A nanobody against a Mesoaciditogaceae cupin domain protein

The starting nanobody was modelled against a cupin domain-containing protein from Mesoaciditogaceae, with CDR2 and CDR3 making most of the contact. Structures and outcomes here all came from prediction, and none was confirmed by experiment.

Target: MSEVGSHENVIPEIIDDGKVARGVEKRVLIGPKNDAPNYIMRHFRIFSGGFTPDHSHPWEHEVYILKGSGTLKTSEGKKAFKAGDYVFVKPDEKHQFINDSKEALEFICVIPKYGQ

Starting nanobody: QVQLQESGGGLVQAGGSLTLSCAVSGLTSSILIMGWFRQAPGKEREFVAAIFVAVGATYYTDSVKGRFTISRDNAKNTVFLQMNSLKPEDTAVYYCAAQLPGGFPVIDYPEAYNYWGQGTQVTVSS

Predicted starting complex, target first:
Amino acid sequence: MSEVGSHENVIPEIIDDGKVARGVEKRVLIGPKNDAPNYIMRHFRIFSGGFTPDHSHPWEHEVYILKGSGTLKTSEGKKAFKAGDYVFVKPDEKHQFINDSKEALEFICVIPKYGQ
Amino acid sequence: QVQLQESGGGLVQAGGSLTLSCAVSGLTSSILIMGWFRQAPGKEREFVAAIFVAVGATYYTDSVKGRFTISRDNAKNTVFLQMNSLKPEDTAVYYCAAQLPGGFPVIDYPEAYNYWGQGTQVTVSS
Repeated sequence: MSEVGSHENVIPEIIDDGKVARGVEKRVLIGPKNDAPNYIMRHFRIFSGGFTPDHSHPWEHEVYILKGSGTLKTSEGKKAFKAGDYVFVKPDEKHQFINDSKEALEFICVIPKYGQ
Repeated sequence: QVQLQESGGGLVQAGGSLTLSCAVSGLTSSILIMGWFRQAPGKEREFVAAIFVAVGATYYTDSVKGRFTISRDNAKNTVFLQMNSLKPEDTAVYYCAAQLPGGFPVIDYPEAYNYWGQGTQVTVSS
């Protein structure tokens, strides 16, 4: 059956080892707990100065920026983004999301089921 | 609880080959990444190879590319490391490791792996 929920009621996984990632809250909004058959939808909040790992993997990211701004770092350079922008990371593309602003960065990220 | 057991280590002459196996048991959930790491005496544990279980994508450290192959027997929950053209600098204890879903997938960061085997010694003589 259909489901409506608030991200505020999903307990985040805190990812903050200070070396590989910093200041990251990850919420799986739609995934295994919903028996989602194809896609995993995640909400990310990255605090000022925070970052995701600089890594690659065999699946893509489809991202929509909800709030704030930041930088996508890839092997081809850096690209700024802001609320309202979309970001596509190709399979195997090395990438890092960086909040180099003074405000919280929030985005939705969709990945294939096998990436979760 | 997931348990990992390596086998296939031993003594081999330079230029030779070995196949390492890692048997996985105790699964109650899926595994995202299986990896091989190695540790030479007096050195840090270093990344060798990884496989993303769902799609079979493989990754290798530069020094073993073209010589080592990681593979998986889907039916048997067994991961292999085929090591060809072995060199004395490949001498190490080799560890199998598993990374579960969650967090961030990082193939070459030992702390990202949830389960580890006890290791198997590979010794390459000149």

Numbering runs sequentially along each chain, without an antibody scheme. In CDR3, F104 sat among target I15, A21, V24, F44, T52, P53 and H55. The backbone of G103 hydrogen-bonded to target E13 and K26, and Y109 lay against target K19 and V20. On the other side, the nanobody's L32, F52, A54, V55 and A57 covered target H57, P58, W59 and Y114, while its Y59 hydrogen-bonded to target D92. Each mutant was made from, and compared with, the best design so far, called the template.

1. According to the model, L32F likely enhanced binding. The CDR1 leucine had touched only target W59, whereas phenylalanine also reached G115, so the broader ring probably covered this patch better. Elsewhere, the nanobody's G102 gained a backbone hydrogen bond to target K26, though G103 lost its bond to E13, and contacts with target Y114 and Q116 thinned. This mutant became the template.

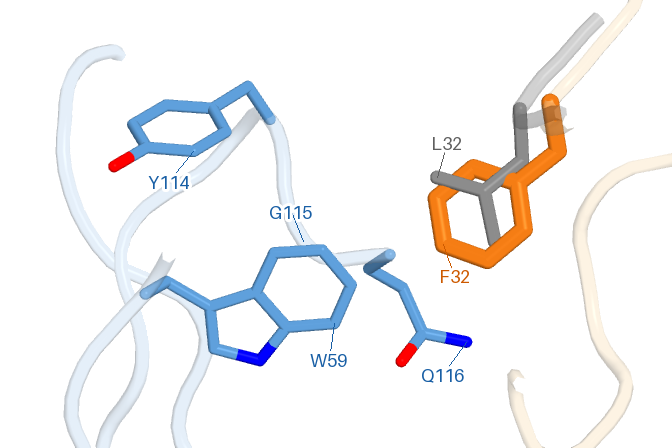
L32F beside target W59, Y114, G115 and Q116, with the old side chain gray, the new one orange and target residues blue. These views use one predicted model apiece and draw its polar contacts as dashes; the text follows the consensus of the predictions, so the two can differ.

2. F32N/F52Y/A54S made predicted binding weaker. In CDR2, Y52 kept its contacts with target H57, P58 and W59 and added a hydrogen bond to the S56 backbone, while S54 bonded to the backbone of target Y114. N32, however, left W59 and G115 and only grazed Q116. The new polar contacts may not have made up for the lost ring.

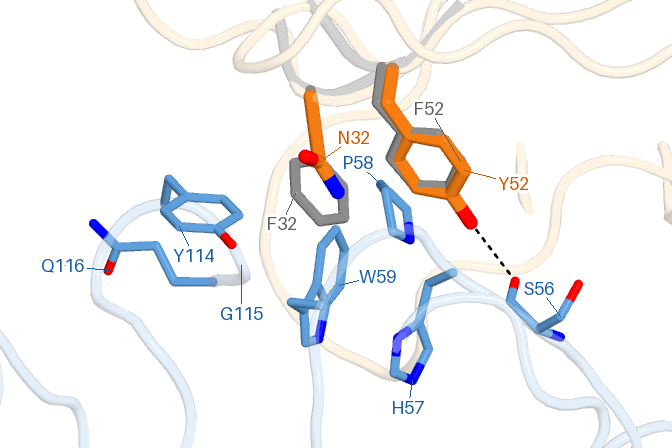
F52Y and F32N with target S56 to W59 and Y114 to Q116.

3. F52M/P101K/F104H seemed, in the model, to hurt binding badly. The mutant could not be placed reliably, so its contacts were unknown. It gave up the ring against target H57, P58 and W59, freed a proline-constrained part of CDR3, and offered polar histidine to the hydrophobic pocket around target I15, V24 and F44. Any of these could have contributed.

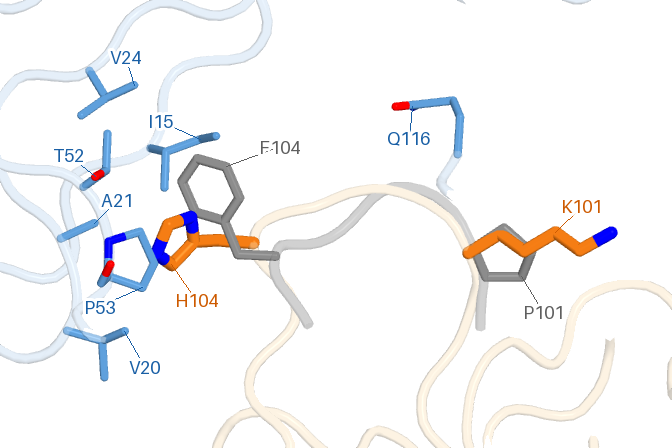
F104H and P101K laid onto the template's pose, near target I15, V24, P53 and Q116.

4. For V55R/Y59F, the predicted result was a loss relative to the template. R55 hydrogen-bonded to target Y114 but abandoned the valine's contact with P58. F59 still lay against P58 but, lacking a hydroxyl, could not bond to target D92. The nanobody's Y109 also lost a hydrogen bond to target D17. The cost could not be assigned to either change alone.

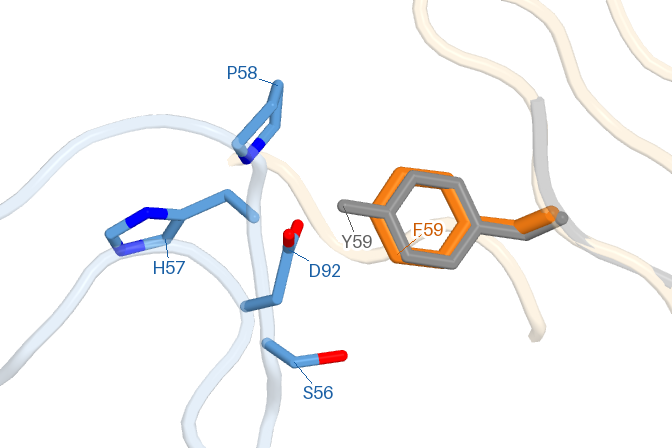
Y59F with target S56, H57, P58 and D92.

5. The model indicated that F32N/Y59W/F104P likely diminished binding sharply. No dependable complex emerged. The changes removed the ring beside target W59, the hydroxyl facing target D92 and the pocket-filling phenylalanine together, and proline may also have distorted CDR3.

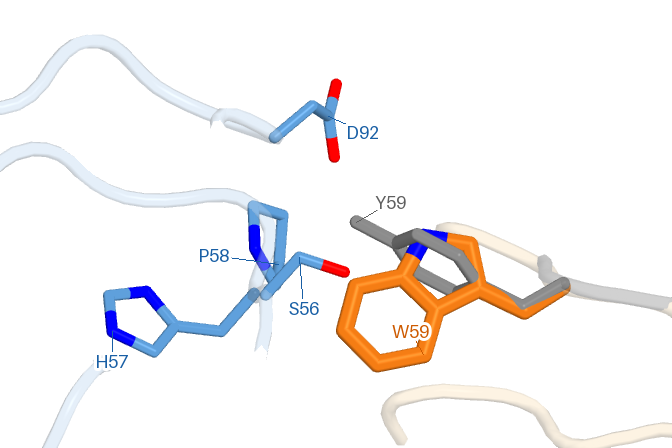
Y59W overlaid on the template's pose, with target S56, H57, P58 and D92.

6. V55W/Y59K/P105I weakened computed binding. W55 spread over target P58, W59, P112 and Y114 and bonded to the Y114 backbone. K59 formed a salt bridge with target D92 but left P58. I105 kept the backbone bond to target H55, yet lost proline's packing against H55 and H57. Meanwhile F32 slipped off target G115 and F104 off V24, so the new contacts may have come at the expense of the existing fit.

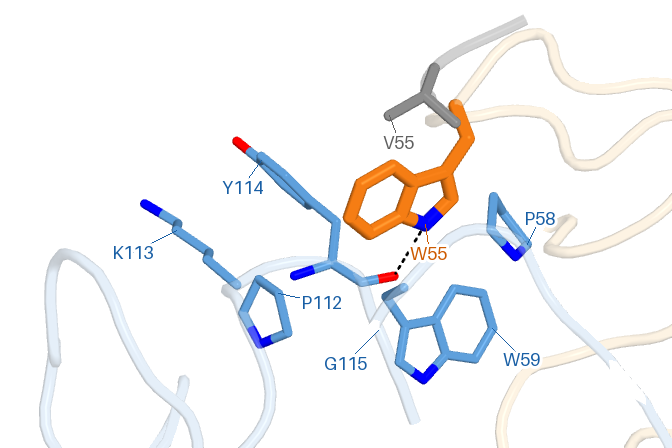
V55W with target P58, W59 and P112 to G115.

7. A54F/P105V appeared to hurt binding in the prediction. F54 rested against target Y114, which alanine had only brushed. V105 retained the backbone bond to target H55 and the contact with W59 but, like isoleucine, lost the packing against both histidines. Proline may suit this spot by shaping the loop, although it was never changed alone.

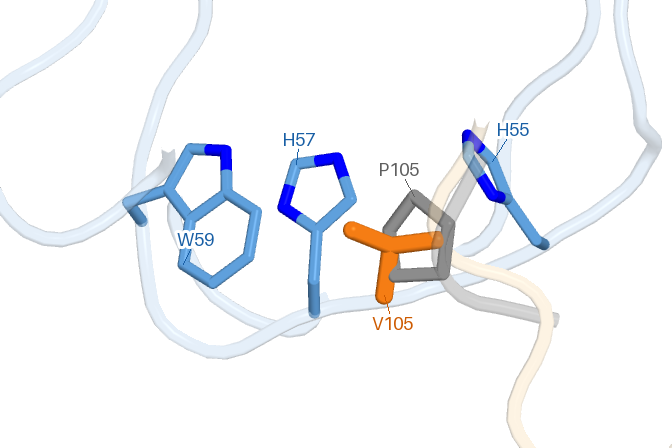
P105V with target H55, H57 and W59.

8. With F52Y/I107R/A112Q, predicted binding showed a gain over the template. In CDR3, I107 had made no lasting contact, whereas the long, polar R107 hydrogen-bonded to target S56, including its backbone. Y52 preserved the ring contacts with target H57, P58 and W59, and Q112 came lightly against target D17 and V20. The nanobody's G103 again bonded to target E13 and K26, while P105 lost its packing against the histidines. Arginine was a plausible source of the gain but was not tested alone. All three changes were carried forward.

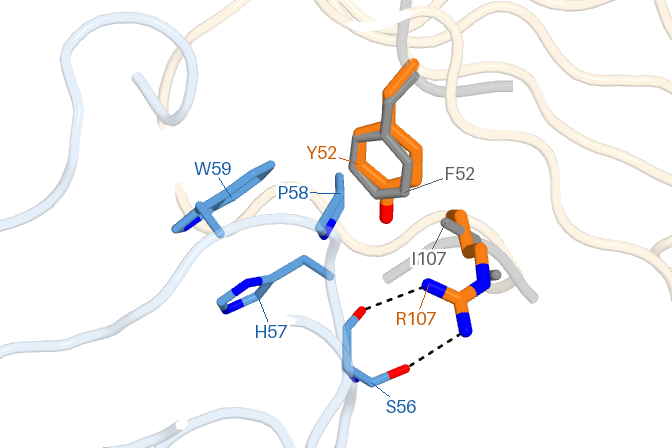
F52Y and I107R with target S56, H57, P58 and W59.

9. Going by the model, Y109G likely reduced binding. The tyrosine had lain against target K19 and V20, and glycine made no persistent contact. No other contacts shifted, suggesting that covering this target loop was useful in itself, though glycine may also have loosened CDR3.

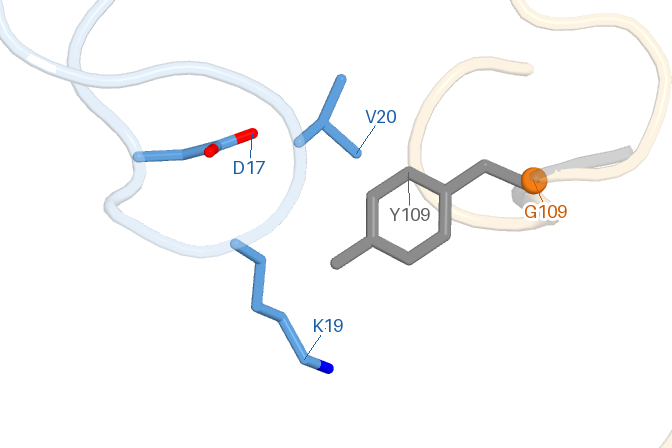
Y109G with target D17, K19 and V20.

10. A54K/G102D made predicted binding stronger. K54 lay along target Y114 and hydrogen-bonded to the backbone of Q116, a combination that suits lysine's long aliphatic stem and charged tip. D102 only skimmed target E13, an acidic neighbour, so its contacts offered no explanation for the gain. The nanobody's Q112 also settled against target V20. The pair entered the template together.

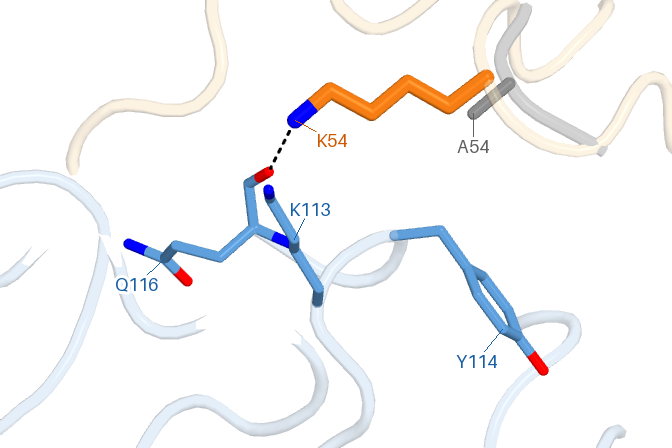
A54K with target K113, Y114 and Q116.

11. G103S/F104L/Y109W looked very damaging to modelled binding. L104 still touched target I15, F44 and P53 but no longer reached A21, V24 or T52, probably leaving the pocket underfilled. S103 maintained bonds to target E13 and K26, and W109 covered K19 and V20. However, the nanobody's D102 now sat close to the like charge of target E13, and its E111 lost a salt bridge with target K19.

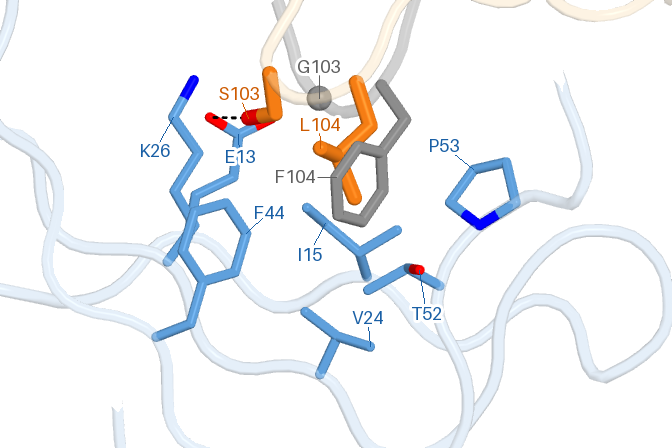
F104L and G103S with target E13, I15, V24, K26, F44, T52 and P53.

12. For Y52W, the computed result was a large loss against the template. Tryptophan touched the same target residues, H57, P58 and W59, but the nanobody's Y59 lost its packing against target P58 and D92, and V106 left target H55. F104 and P105 picked up contacts with H55. The larger ring may have displaced its neighbours, though these shifts hardly explained the size of the drop.

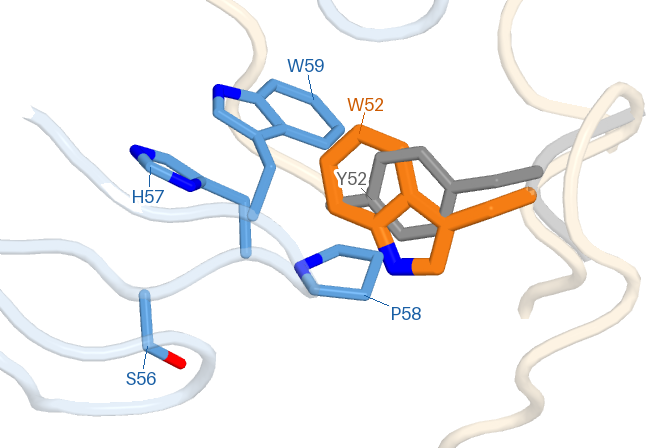
Y52W with target S56, H57, P58 and W59.

13. In the model, F32R/F104S likely lowered binding. R32 lost target W59 and stayed only loosely near G115 and Q116. S104 merely grazed I15 and P53, leaving the target's pocket largely empty. The bonds from K54 to target Q116 and from G103 to target K26 also disappeared. Polar side chains appeared to be poor substitutes for these two rings.

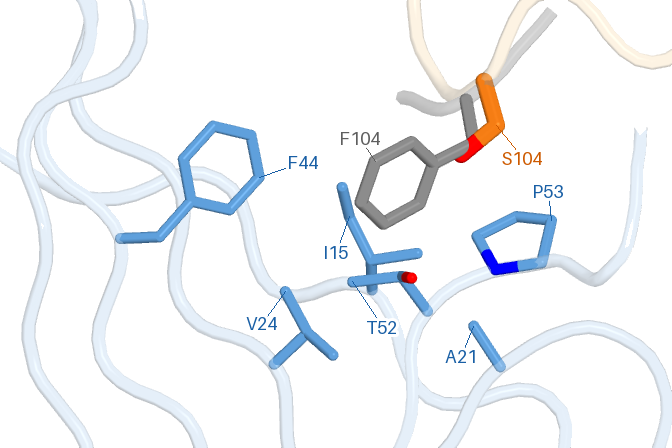
F104S with target I15, A21, V24, F44, T52 and P53.

14. F32L/Y52Q made predicted binding far weaker. The model found no trustworthy placement. Both aromatic rings bordering target W59 were gone. Since leucine had been compatible with a defined complex in the starting design, glutamine was the likelier cause, but the pair did not separate the effects.

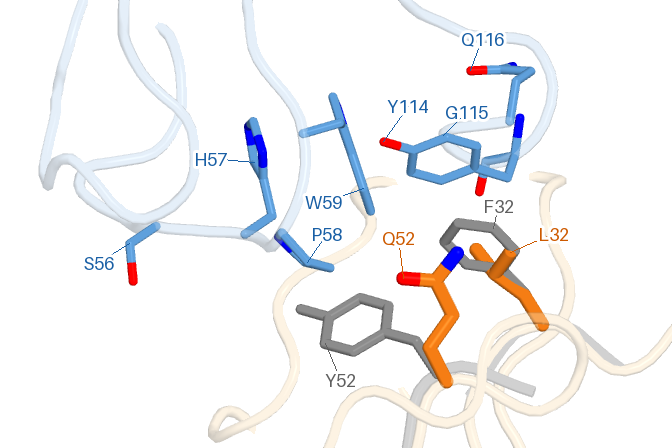
Y52Q and F32L superimposed on the template's pose, with target S56 to W59 and Y114 to Q116.

15. F32Y/Y109W seemed to hurt modelled binding. Y32 kept its contacts with target W59, G115 and Q116 and added a bond to the G115 backbone. W109 touched target K19 as well as V20. The nanobody's V106 lost target H55, while P105 gained H55 and W59. These contacts gave no clear reason for the loss.

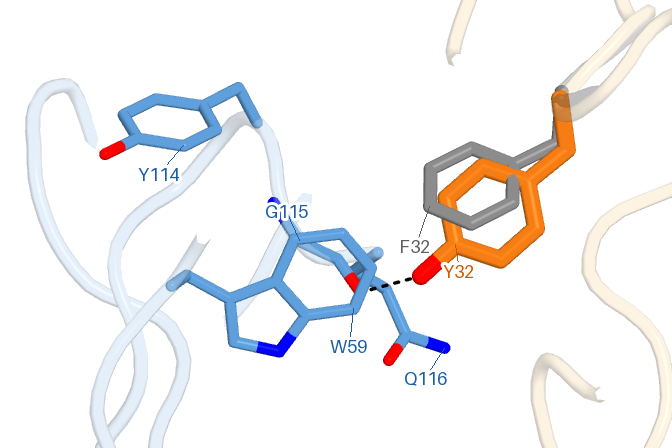
F32Y with target W59, Y114, G115 and Q116.

The best design was mutant 10, carrying L32F/F52Y/A54K/G102D/I107R/A112Q. It was predicted to bind far better than the start, with a confidently modelled interface.

Final nanobody: QVQLQESGGGLVQAGGSLTLSCAVSGLTSSIFIMGWFRQAPGKEREFVAAIYVKVGATYYTDSVKGRFTISRDNAKNTVFLQMNSLKPEDTAVYYCAAQLPDGFPVRDYPEQYNYWGQGTQVTVSS

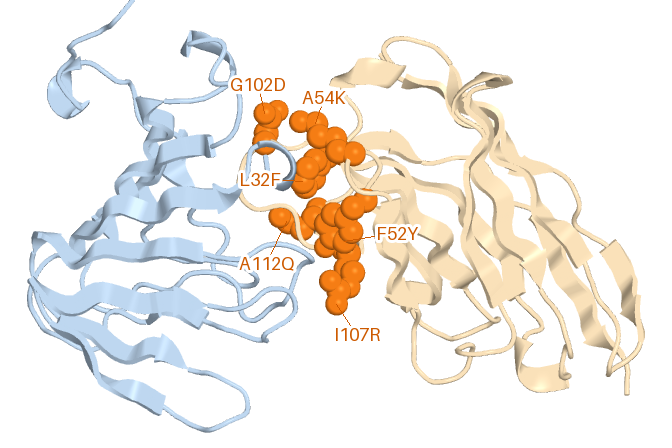
The final complex, with the target pale blue, the nanobody pale orange and side chains that differ from the start as orange spheres.

For this target, the predictions favored phenylalanine at nanobody position 104, filling the pocket of target I15, A21, V24, F44, T52 and P53, with the G103 backbone bonded to target E13 and K26. Around target H57, P58 and W59, they favored phenylalanine at nanobody position 32 and tyrosine or phenylalanine at 52, supported by V55 and P105. The nanobody's Y59 supplied both a ring for target P58 and a hydroxyl for D92, and its Y109 covered target V20.

At the edges, the favored designs had long, basic side chains, K54 along target Y114 and Q116 and R107 at target S56, though each arrived with other changes. The nanobody's E111 paired with target K19.

The predictions argued against tryptophan at 52 and glycine at 109. On the evidence of combined changes, they also disfavored smaller or polar residues at 104 and non-aromatic ones at 32 or 52. Extra bulk or a new hydrogen bond often failed to improve predicted binding when existing packing was lost along the way.